An antibody Fv against a bacterial helix-turn-helix transcriptional regulator

The starting design is an antibody Fv that sits across helices and adjoining loops of its target, a bacterial helix-turn-helix transcriptional regulator. All structures and changes in binding described here come from computation, not measurement.

Target: MNIKSKFGDRVRDLRKKQGLSQEKLAEKCKLHRTYIGIIERGEKNVCLENIEILAIALEVEIKDLF

Starting design: VH: EVQLQQSGADLVKPGASVKLSCTASGFTFTKGAMHWVKQRPEQGLEWIGRIRPNDRDTKYDPKFQGKATITTDTSSNTAYLQLSSLTSEDTAVYYCASGDFNGILFLQYWGQGTSVTVSS VL: DIQMTQSPASLSASVGETVTITCRASGNLALFQAWYQQKQGKSPQLLVYSINNLADGVPSRFSGSGSGTQYSLKINSLQPEDFGSYYCQHIYQLIYTFGGGTKLEIK

The two are predicted to dock like this:
């Protein structure tokens, strides 16, 4: 499993644990819902700034996304 | 309607401990985080920390490490703040607060505050 | 650690005036910055979140702005109910930090 798929799975797992839809997570991050979907499917090489935004929005440390 | 109801005022002696409570209603307690905020008389707001009830994960401001302990009882939808080794610096109003689970990370809902007075 | 410097510490203004309160951070905050209002003897209330989004029920005379290291709360056409204390807040590495506050008093 490559790094994009591992990251995508972690984002999905943490989002679901908090009861957030992809749409609600996108709102917390000021990102488009489609972008969250692409990330979770392991189809996006996410930039460091968006990784930091996702960590804060999911209330975890950056390391917990890997 | 979301409500955060806090325990009543406490007068305590230096060196003792106190445990404050905050009971939530009007939303699903296990889907959010409960935060605690300190405000000394005529002073600003200080974030103490928060707990996520679903996994009991905690995060504290470093200056409250060792002073504050945040816990929950999910069966009663209650969060607790325990303050140990009380000094006059701990005299303050303590608020519980929670974010909106629809997308707001920041502190949307606030309890009424609990006054703690530490005196000999 | 990111430190917040809120200015001014106090401000006197008349009903109908426009005022601006500023927070400066020691580093970039991205979008995780907010403003709260606290009236005397009451709990704080969220006014603005994620830089420029108004919380539910907040009048449109309030607006937030900023990027990088500087953030502002603007209050157009002050009303009597707007007097009180204002606090900025940010989230950095999961730590919430409040600014020192601004007391807005009637002139």
């Amino acid at each position: 499993m490559n790094i994009k798929s591992k990251f995508g799975d972690r984002v999905r797992d943490l989002r679901k644990k908090q009861g957030l839809s992809q749409e609600k997570l996108a709102e917390k991050c000021k990102l488009h819902r489609t972008y969250i979907g692409i990330i979770e499917r392991g189809e996006k090489n996410v930039c460091l700034e968006n990784i930091e935004i996702l960590a804060i929005a999911l209330e975890v440390e950056i390391k917990d996304l890997f | 309607e979301v409500q955060l109801q806090q325990s009543g005022a406490d007068l305590v002696k230096p060196g003792a401990s106190v445990k404050l409570s905050c009971t939530a209603s009007g939303f699903t307690f296990t889907k959010g985080a409960m935060h605690w905020v300190k405000q000394r008389p005529e002073q600003g707001l200080e974030w103490i920390g928060r707990i996520r009830p679903n996994d009991r994960d905690t995060k504290y401001d470093p200056k409250f490490q060792g002073k504050a302990t945040i816990t929950t009882d999910t069966s009663s939808n209650t969060a607790y703040l325990q303050l140990s080794s009380l000094t006059s610096e701990d005299t303050a109003v303590y608020y519980c607060a929670s974010g909106d689970f629809n997308g707001i990370l920041f502190l949307q809902y606030w309890g009424q505050g609990t006054s703690v007075t530490v005196s000999s | 650690d990111i430190q917040m410097t809120q200015s001014p510490a106090s401000l006197s203004a008349s009903v109908g005036e426009t005022v601006t309160i500023t927070c400066r951070a020691s580093g970039n905050l991205a979008l995780f910055q907010a403003w709260y209002q606290q009236k005397q003897g009451k709990s704080p209330q969220l006014l603005v979140y994620s830089i420029n989004n108004l919380a539910d029920g907040v009048p449109s005379r309030f607006s937030g702005s900023g990027s990088g290291t500087q953030y502002s709360l603007k209050i157009n056409s002050l009303q009597p109910e707007d007097f009180g204390s204002y606090y900025c807040q940010h989230i950095y590495q999961l730590i919430y930090t409040f600014g020192g506050g601004t007391k807005l008093e009637i002139k």

Numbering is sequential along each chain. Binder residues are marked VH or VL, and unmarked residues are the target's. VH Arg50 and VH Lys59 form salt bridges with Glu59 and Glu61 in a target loop. VL Leu31, VL Phe32, VL Ile91 and VH Leu105 cover a helical patch around Ile53 and Ile56, while CDR-L2 hydrogen bonds to Lys30. Each variant is made from, and compared with, the best design so far, called the parent sequence.

VL Asn52 hydrogen bonds to Lys30. Is mutating VL asparagine 52 to aspartate predicted to strengthen or weaken binding? Neither; predicted binding stays about the same, and the parent is kept. The hydrogen bond becomes a salt bridge and VL Ala30 reaches Ile53, but water probably screens the new charge pair.

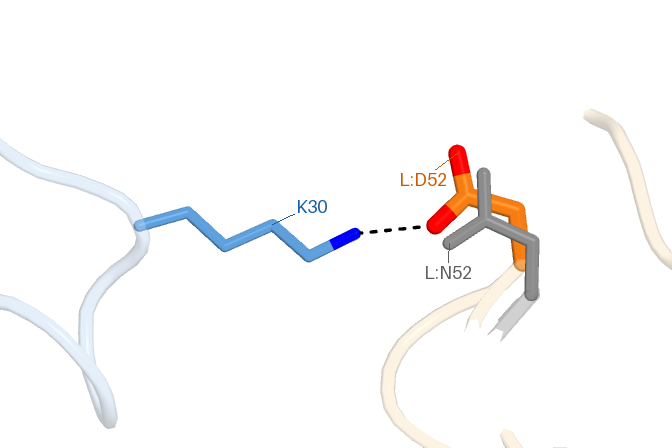
VL asparagine 52 to aspartate beside Lys30, with the old side chain gray, the new one orange and the target blue. In every panel, a dashed line is a polar contact in that particular model; the text follows the consensus of the predictions, so the two can differ.

VH Gly103, in CDR-H3, only grazes Lys28. What is the verdict on VH glycine 103 to arginine? Strongly detrimental to predicted binding, so it is dropped. No reliable pose emerges. A bulky cation may be unwelcome beside a lysine, or the loop may need glycine's flexibility.

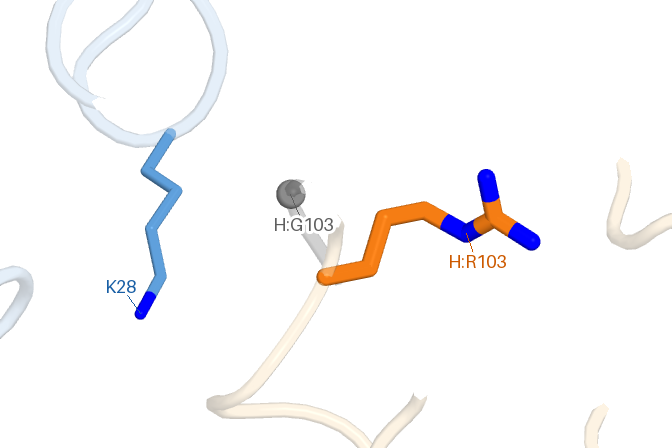
VH glycine 103 to arginine near Lys28, overlaid on the parent's pose.

VH Arg50 pairs with Glu59, VH Arg52 hydrogen bonds to its backbone, and VL Ile91 rests against Ile56. Does mutating VH arginine 50 to glutamine, VH arginine 52 to tyrosine and VL isoleucine 91 to aspartate make the association less stable? Yes, it is predicted to be far less stable, and the parent stays. The variant cannot be placed with confidence. Removing cations near Glu59 and putting an acid against Ile56 are both plausible causes, but cannot be separated here.

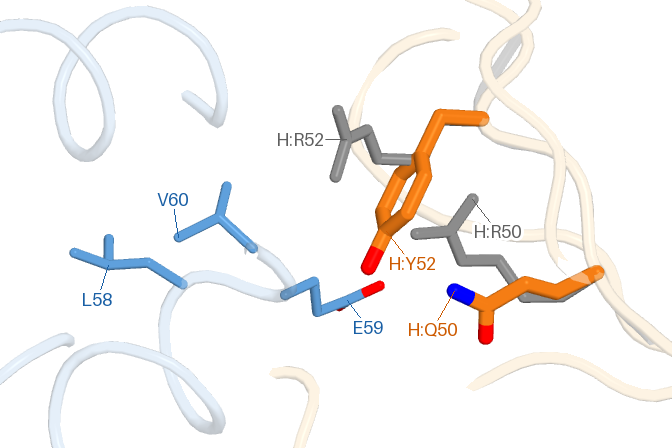
VH arginine 50 to glutamine and VH arginine 52 to tyrosine near Leu58, Glu59 and Val60, overlaid on the parent's pose.

VL Phe32 lies over Ile53 and Ile56. Is VL phenylalanine 32 to threonine expected to strengthen or weaken binding? It is predicted to weaken it, and is not kept. The pose is uncertain, but a small polar side chain probably cannot cover these isoleucines as the ring does.

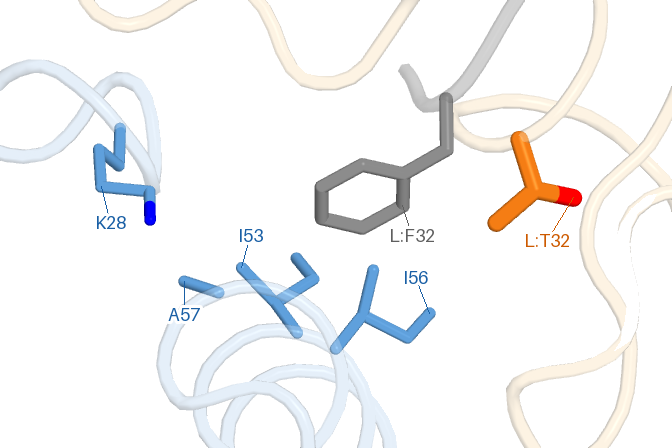
VL phenylalanine 32 to threonine, with Lys28, Ile53, Ile56 and Ala57.

VH Gly99 has no lasting contact with the target. How is VH glycine 99 to histidine judged? Beneficial to predicted binding, and the variant becomes the parent. The histidine lies against Glu59 and hydrogen bonds to it. VH Phe101 also gains contact with Gln18 and Glu59 and a backbone hydrogen bond to Lys28, so the benefit may come partly from settling CDR-H3.

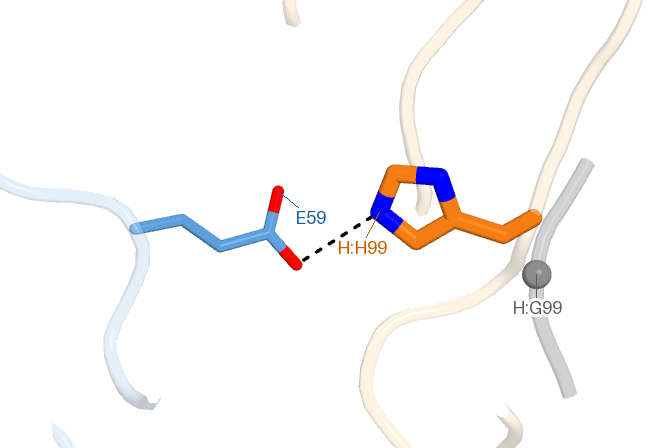
VH glycine 99 to histidine beside Glu59.

VH Lys59 pairs with Glu61, VH Phe101 has the contacts just described, and VL Tyr92 brushes Glu52. Does mutating VH lysine 59 to tyrosine, VH phenylalanine 101 to leucine and VL tyrosine 92 to histidine destabilize the complex? Yes, the modelled association is less stable, so the parent stays. The tyrosine touches Glu61 without a salt bridge, the leucine makes only glancing contacts and loses the backbone hydrogen bond, and the histidine still just brushes Glu52. Either loss could contribute, though no mutation is isolated.

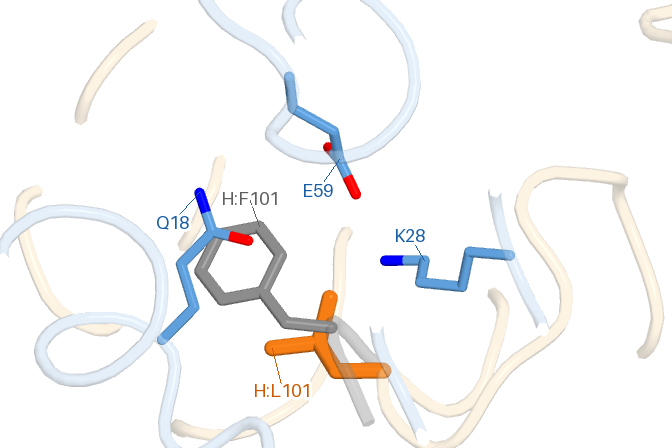
VH phenylalanine 101 to leucine, with Gln18, Lys28 and Glu59.

VL Leu94 lies along Glu59, Val60 and Glu61. Should VL leucine 94 to valine strengthen or weaken binding? Neither, by prediction, and leucine is retained. Valine still reaches Val60 and Glu61, which apparently suffices. CDR-L2 also loses its hydrogen bonds to Lys30 at no clear cost.

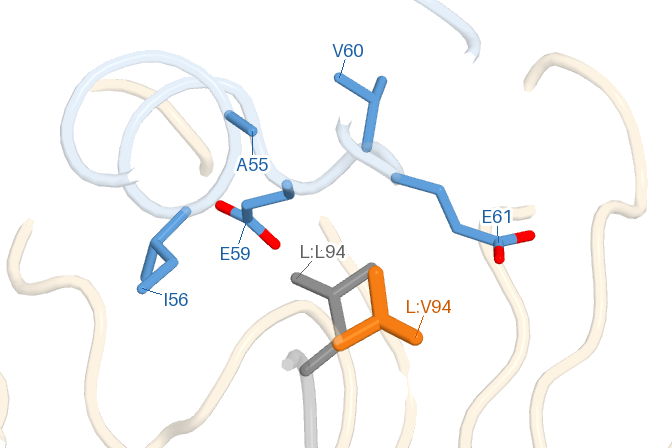
VL leucine 94 to valine, with Ile56, Glu59, Val60 and Glu61.

VH Leu105 now contacts Ile56 and Glu59. What is the verdict on VH leucine 105 to methionine? Neutral for predicted binding, so the parent is unchanged. Methionine meets Lys28, Ile56 and Ala57, suggesting that this spot accepts either hydrophobic shape.

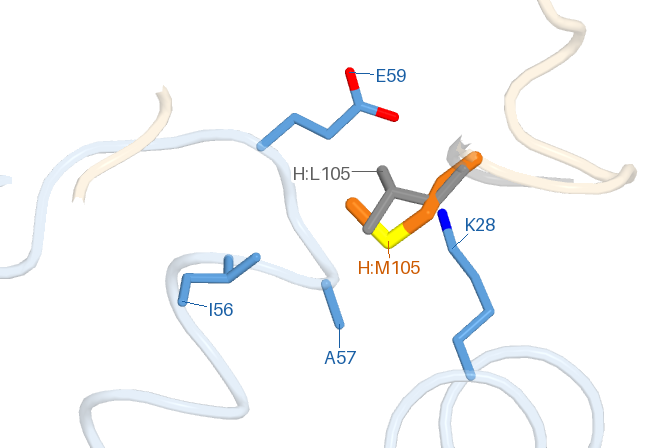
VH leucine 105 to methionine, with Lys28, Ile56, Ala57 and Glu59.

VL Leu31 sits against Cys29, Lys30 and Ile53. Does VL leucine 31 to valine make the association less stable? No, computed stability is about the same, and leucine stays. Valine reaches only Lys30, while VH Leu105 picks up Lys28. The contacts leucine adds may be worth little.

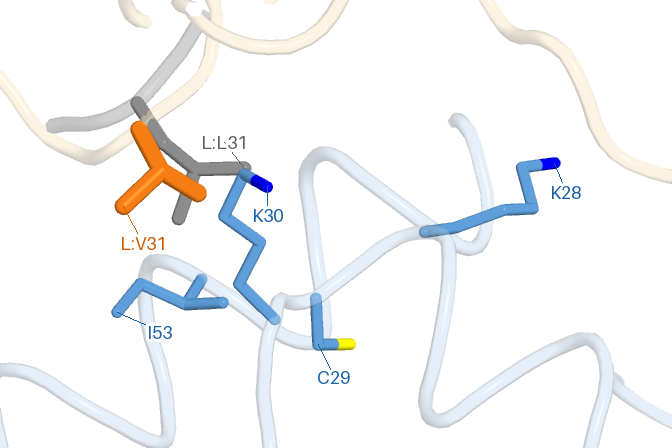
VL leucine 31 to valine, with Lys28, Cys29, Lys30 and Ile53.

VH Phe101 touches Gln18 and Glu59, and its backbone bonds to Lys28. Is VH phenylalanine 101 to isoleucine predicted to tighten or loosen binding? Neither; predicted binding holds about level, and the parent is kept. Isoleucine preserves those contacts and adds Leu20, so a ring seems unnecessary. VH His99 loses its hydrogen bond to Glu59 without evident penalty.

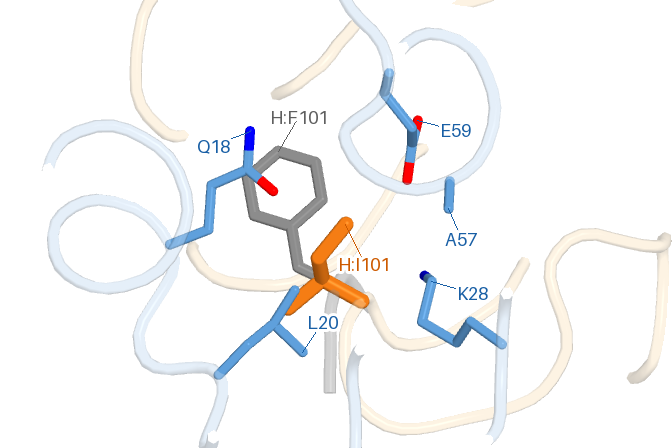
VH phenylalanine 101 to isoleucine, with Gln18, Leu20, Lys28 and Glu59.

VL Ile91 rests against Ile56. How does VL isoleucine 91 to arginine fare? It is strongly detrimental to predicted binding and is discarded. No dependable pose is found. A long, charged side chain probably fits poorly in this hydrophobic contact, which agrees with the earlier variant carrying aspartate here.

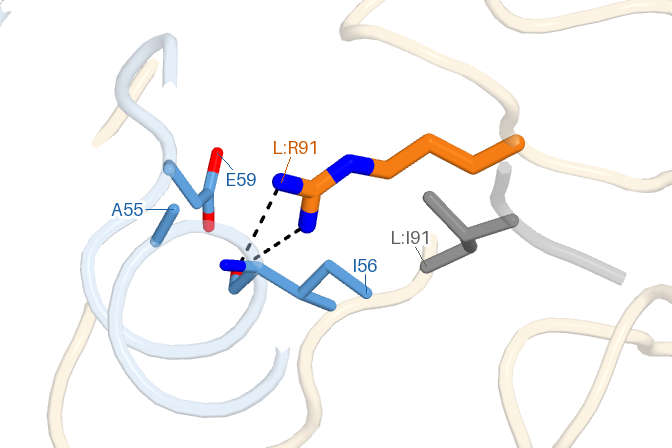
VL isoleucine 91 to arginine, with Ala55, Ile56 and Glu59.

VH Lys31, in CDR-H1, makes no persistent target contact. Does VH lysine 31 to serine destabilize the association? No, predicted stability hardly moves, and lysine stays. Serine does not engage the target either, so the position likely lies outside the interface.

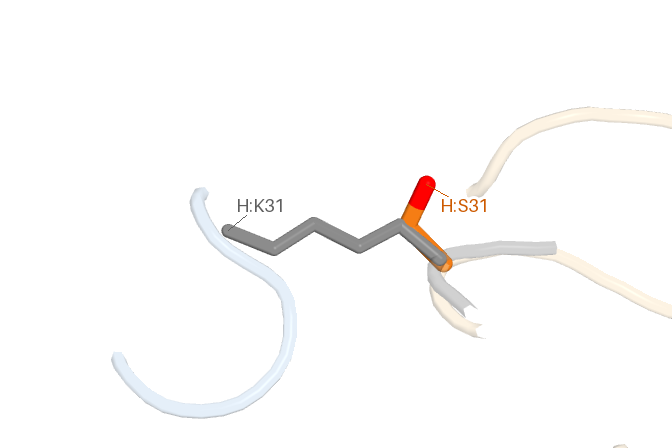
VH lysine 31 to serine, with no target residue near enough to draw.

VH Phe101 touches Gln18, Lys28 and Glu59; VH Leu105 touches Ile56 and Glu59; and VL Phe32 covers Ile53, Ile56 and Ala57. Is mutating VH phenylalanine 101 to leucine, VH leucine 105 to asparagine and VL phenylalanine 32 to glutamate predicted to strengthen or weaken binding? It is predicted to weaken it greatly, so the parent stands. The pose is unresolved. Polar groups over Ile56 are a likely cause, consistent with the threonine result at VL position 32, but the mutations' shares are unknown.

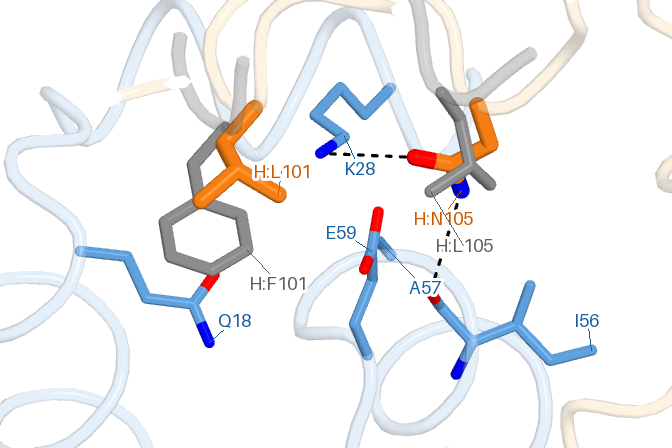
VH phenylalanine 101 to leucine and VH leucine 105 to asparagine, with Gln18, Lys28, Ile56, Ala57 and Glu59.

VH Ile104 and VL Ala55 have no stable target contacts, while VL Leu31 meets Cys29, Lys30 and Ile53. What is the verdict on combining VH isoleucine 104 to glutamine, VL leucine 31 to phenylalanine and VL alanine 55 to lysine? Beneficial to predicted binding, and all three enter the parent sequence. The glutamine skims Lys24, the phenylalanine keeps leucine's partners, and the lysine stays clear of the target. VH Leu105 gains Lys28 and Ala57. Packing may be snugger, but the contacts do not reveal which mutation helps.

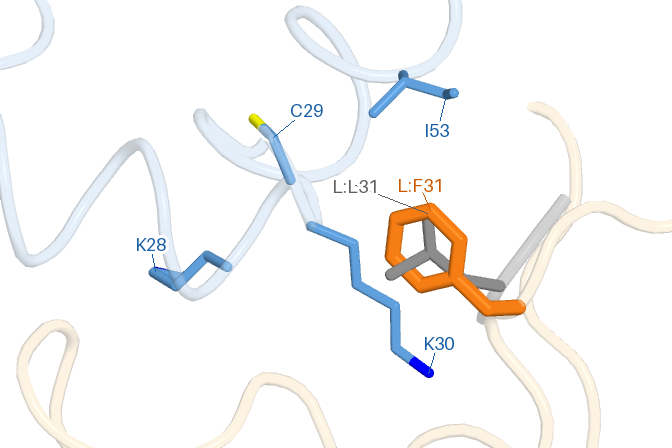
VL leucine 31 to phenylalanine, with Lys28, Cys29, Lys30 and Ile53.

VL Tyr96, in CDR-L3, has no regular contact with the target. Does VL tyrosine 96 to arginine make the association less stable? No, the predicted association becomes more stable, and the mutation is kept. The arginine forms a salt bridge with Glu59, and VH Arg50 gains a salt bridge and a backbone hydrogen bond with it relative to the parent. VH His99 loses its hydrogen bond there, and VH Leu105 its contact. Surrounding the carboxylate with positive charge probably outweighs those losses.

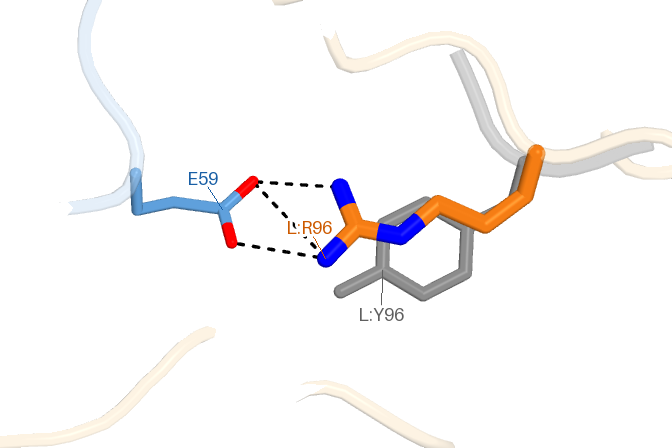
VL tyrosine 96 to arginine beside Glu59.

That variant is the best design overall, with a confidently modelled interface and far better predicted binding than the start. It carries VH His99, VH Gln104, VL Phe31, VL Lys55 and VL Arg96.

Final design: VH: EVQLQQSGADLVKPGASVKLSCTASGFTFTKGAMHWVKQRPEQGLEWIGRIRPNDRDTKYDPKFQGKATITTDTSSNTAYLQLSSLTSEDTAVYYCASHDFNGQLFLQYWGQGTSVTVSS VL: DIQMTQSPASLSASVGETVTITCRASGNLAFFQAWYQQKQGKSPQLLVYSINNLKDGVPSRFSGSGSGTQYSLKINSLQPEDFGSYYCQHIYQLIRTFGGGTKLEIK

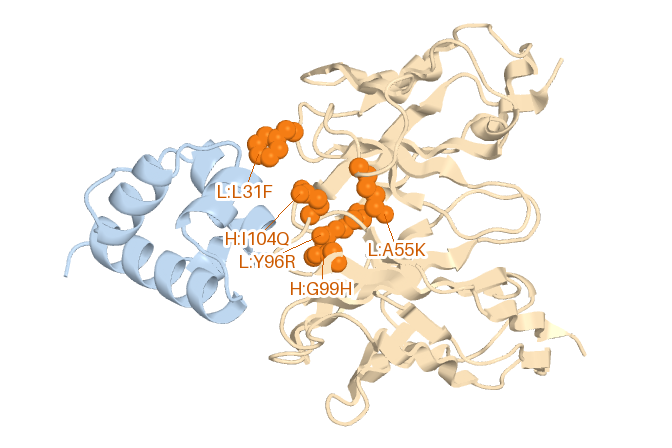
The whole final complex, with the target pale blue, the binder pale orange and the side chains that differ from the start as orange spheres.

The predictions favor a binder that meets the target's acidic loop with positive charge and its Ile53 and Ile56 patch with hydrophobic side chains. Arginines at VH 50, VH 52 and VL 96 converge on Glu59, and VH Lys59 pairs with Glu61. The patch and its rim suit phenylalanine at VL 32, isoleucine at VL 91 and leucine or methionine at VH 105, with more latitude in hydrophobic size at VL 31 and VL 94. In CDR-H3, the predictions favor histidine over glycine at VH 99, phenylalanine or isoleucine at VH 101, and keeping glycine at VH 103. They argue against polar or charged groups over Ile56, arginine at VH 103 and, less certainly, removing the cations around Glu59 and Glu61.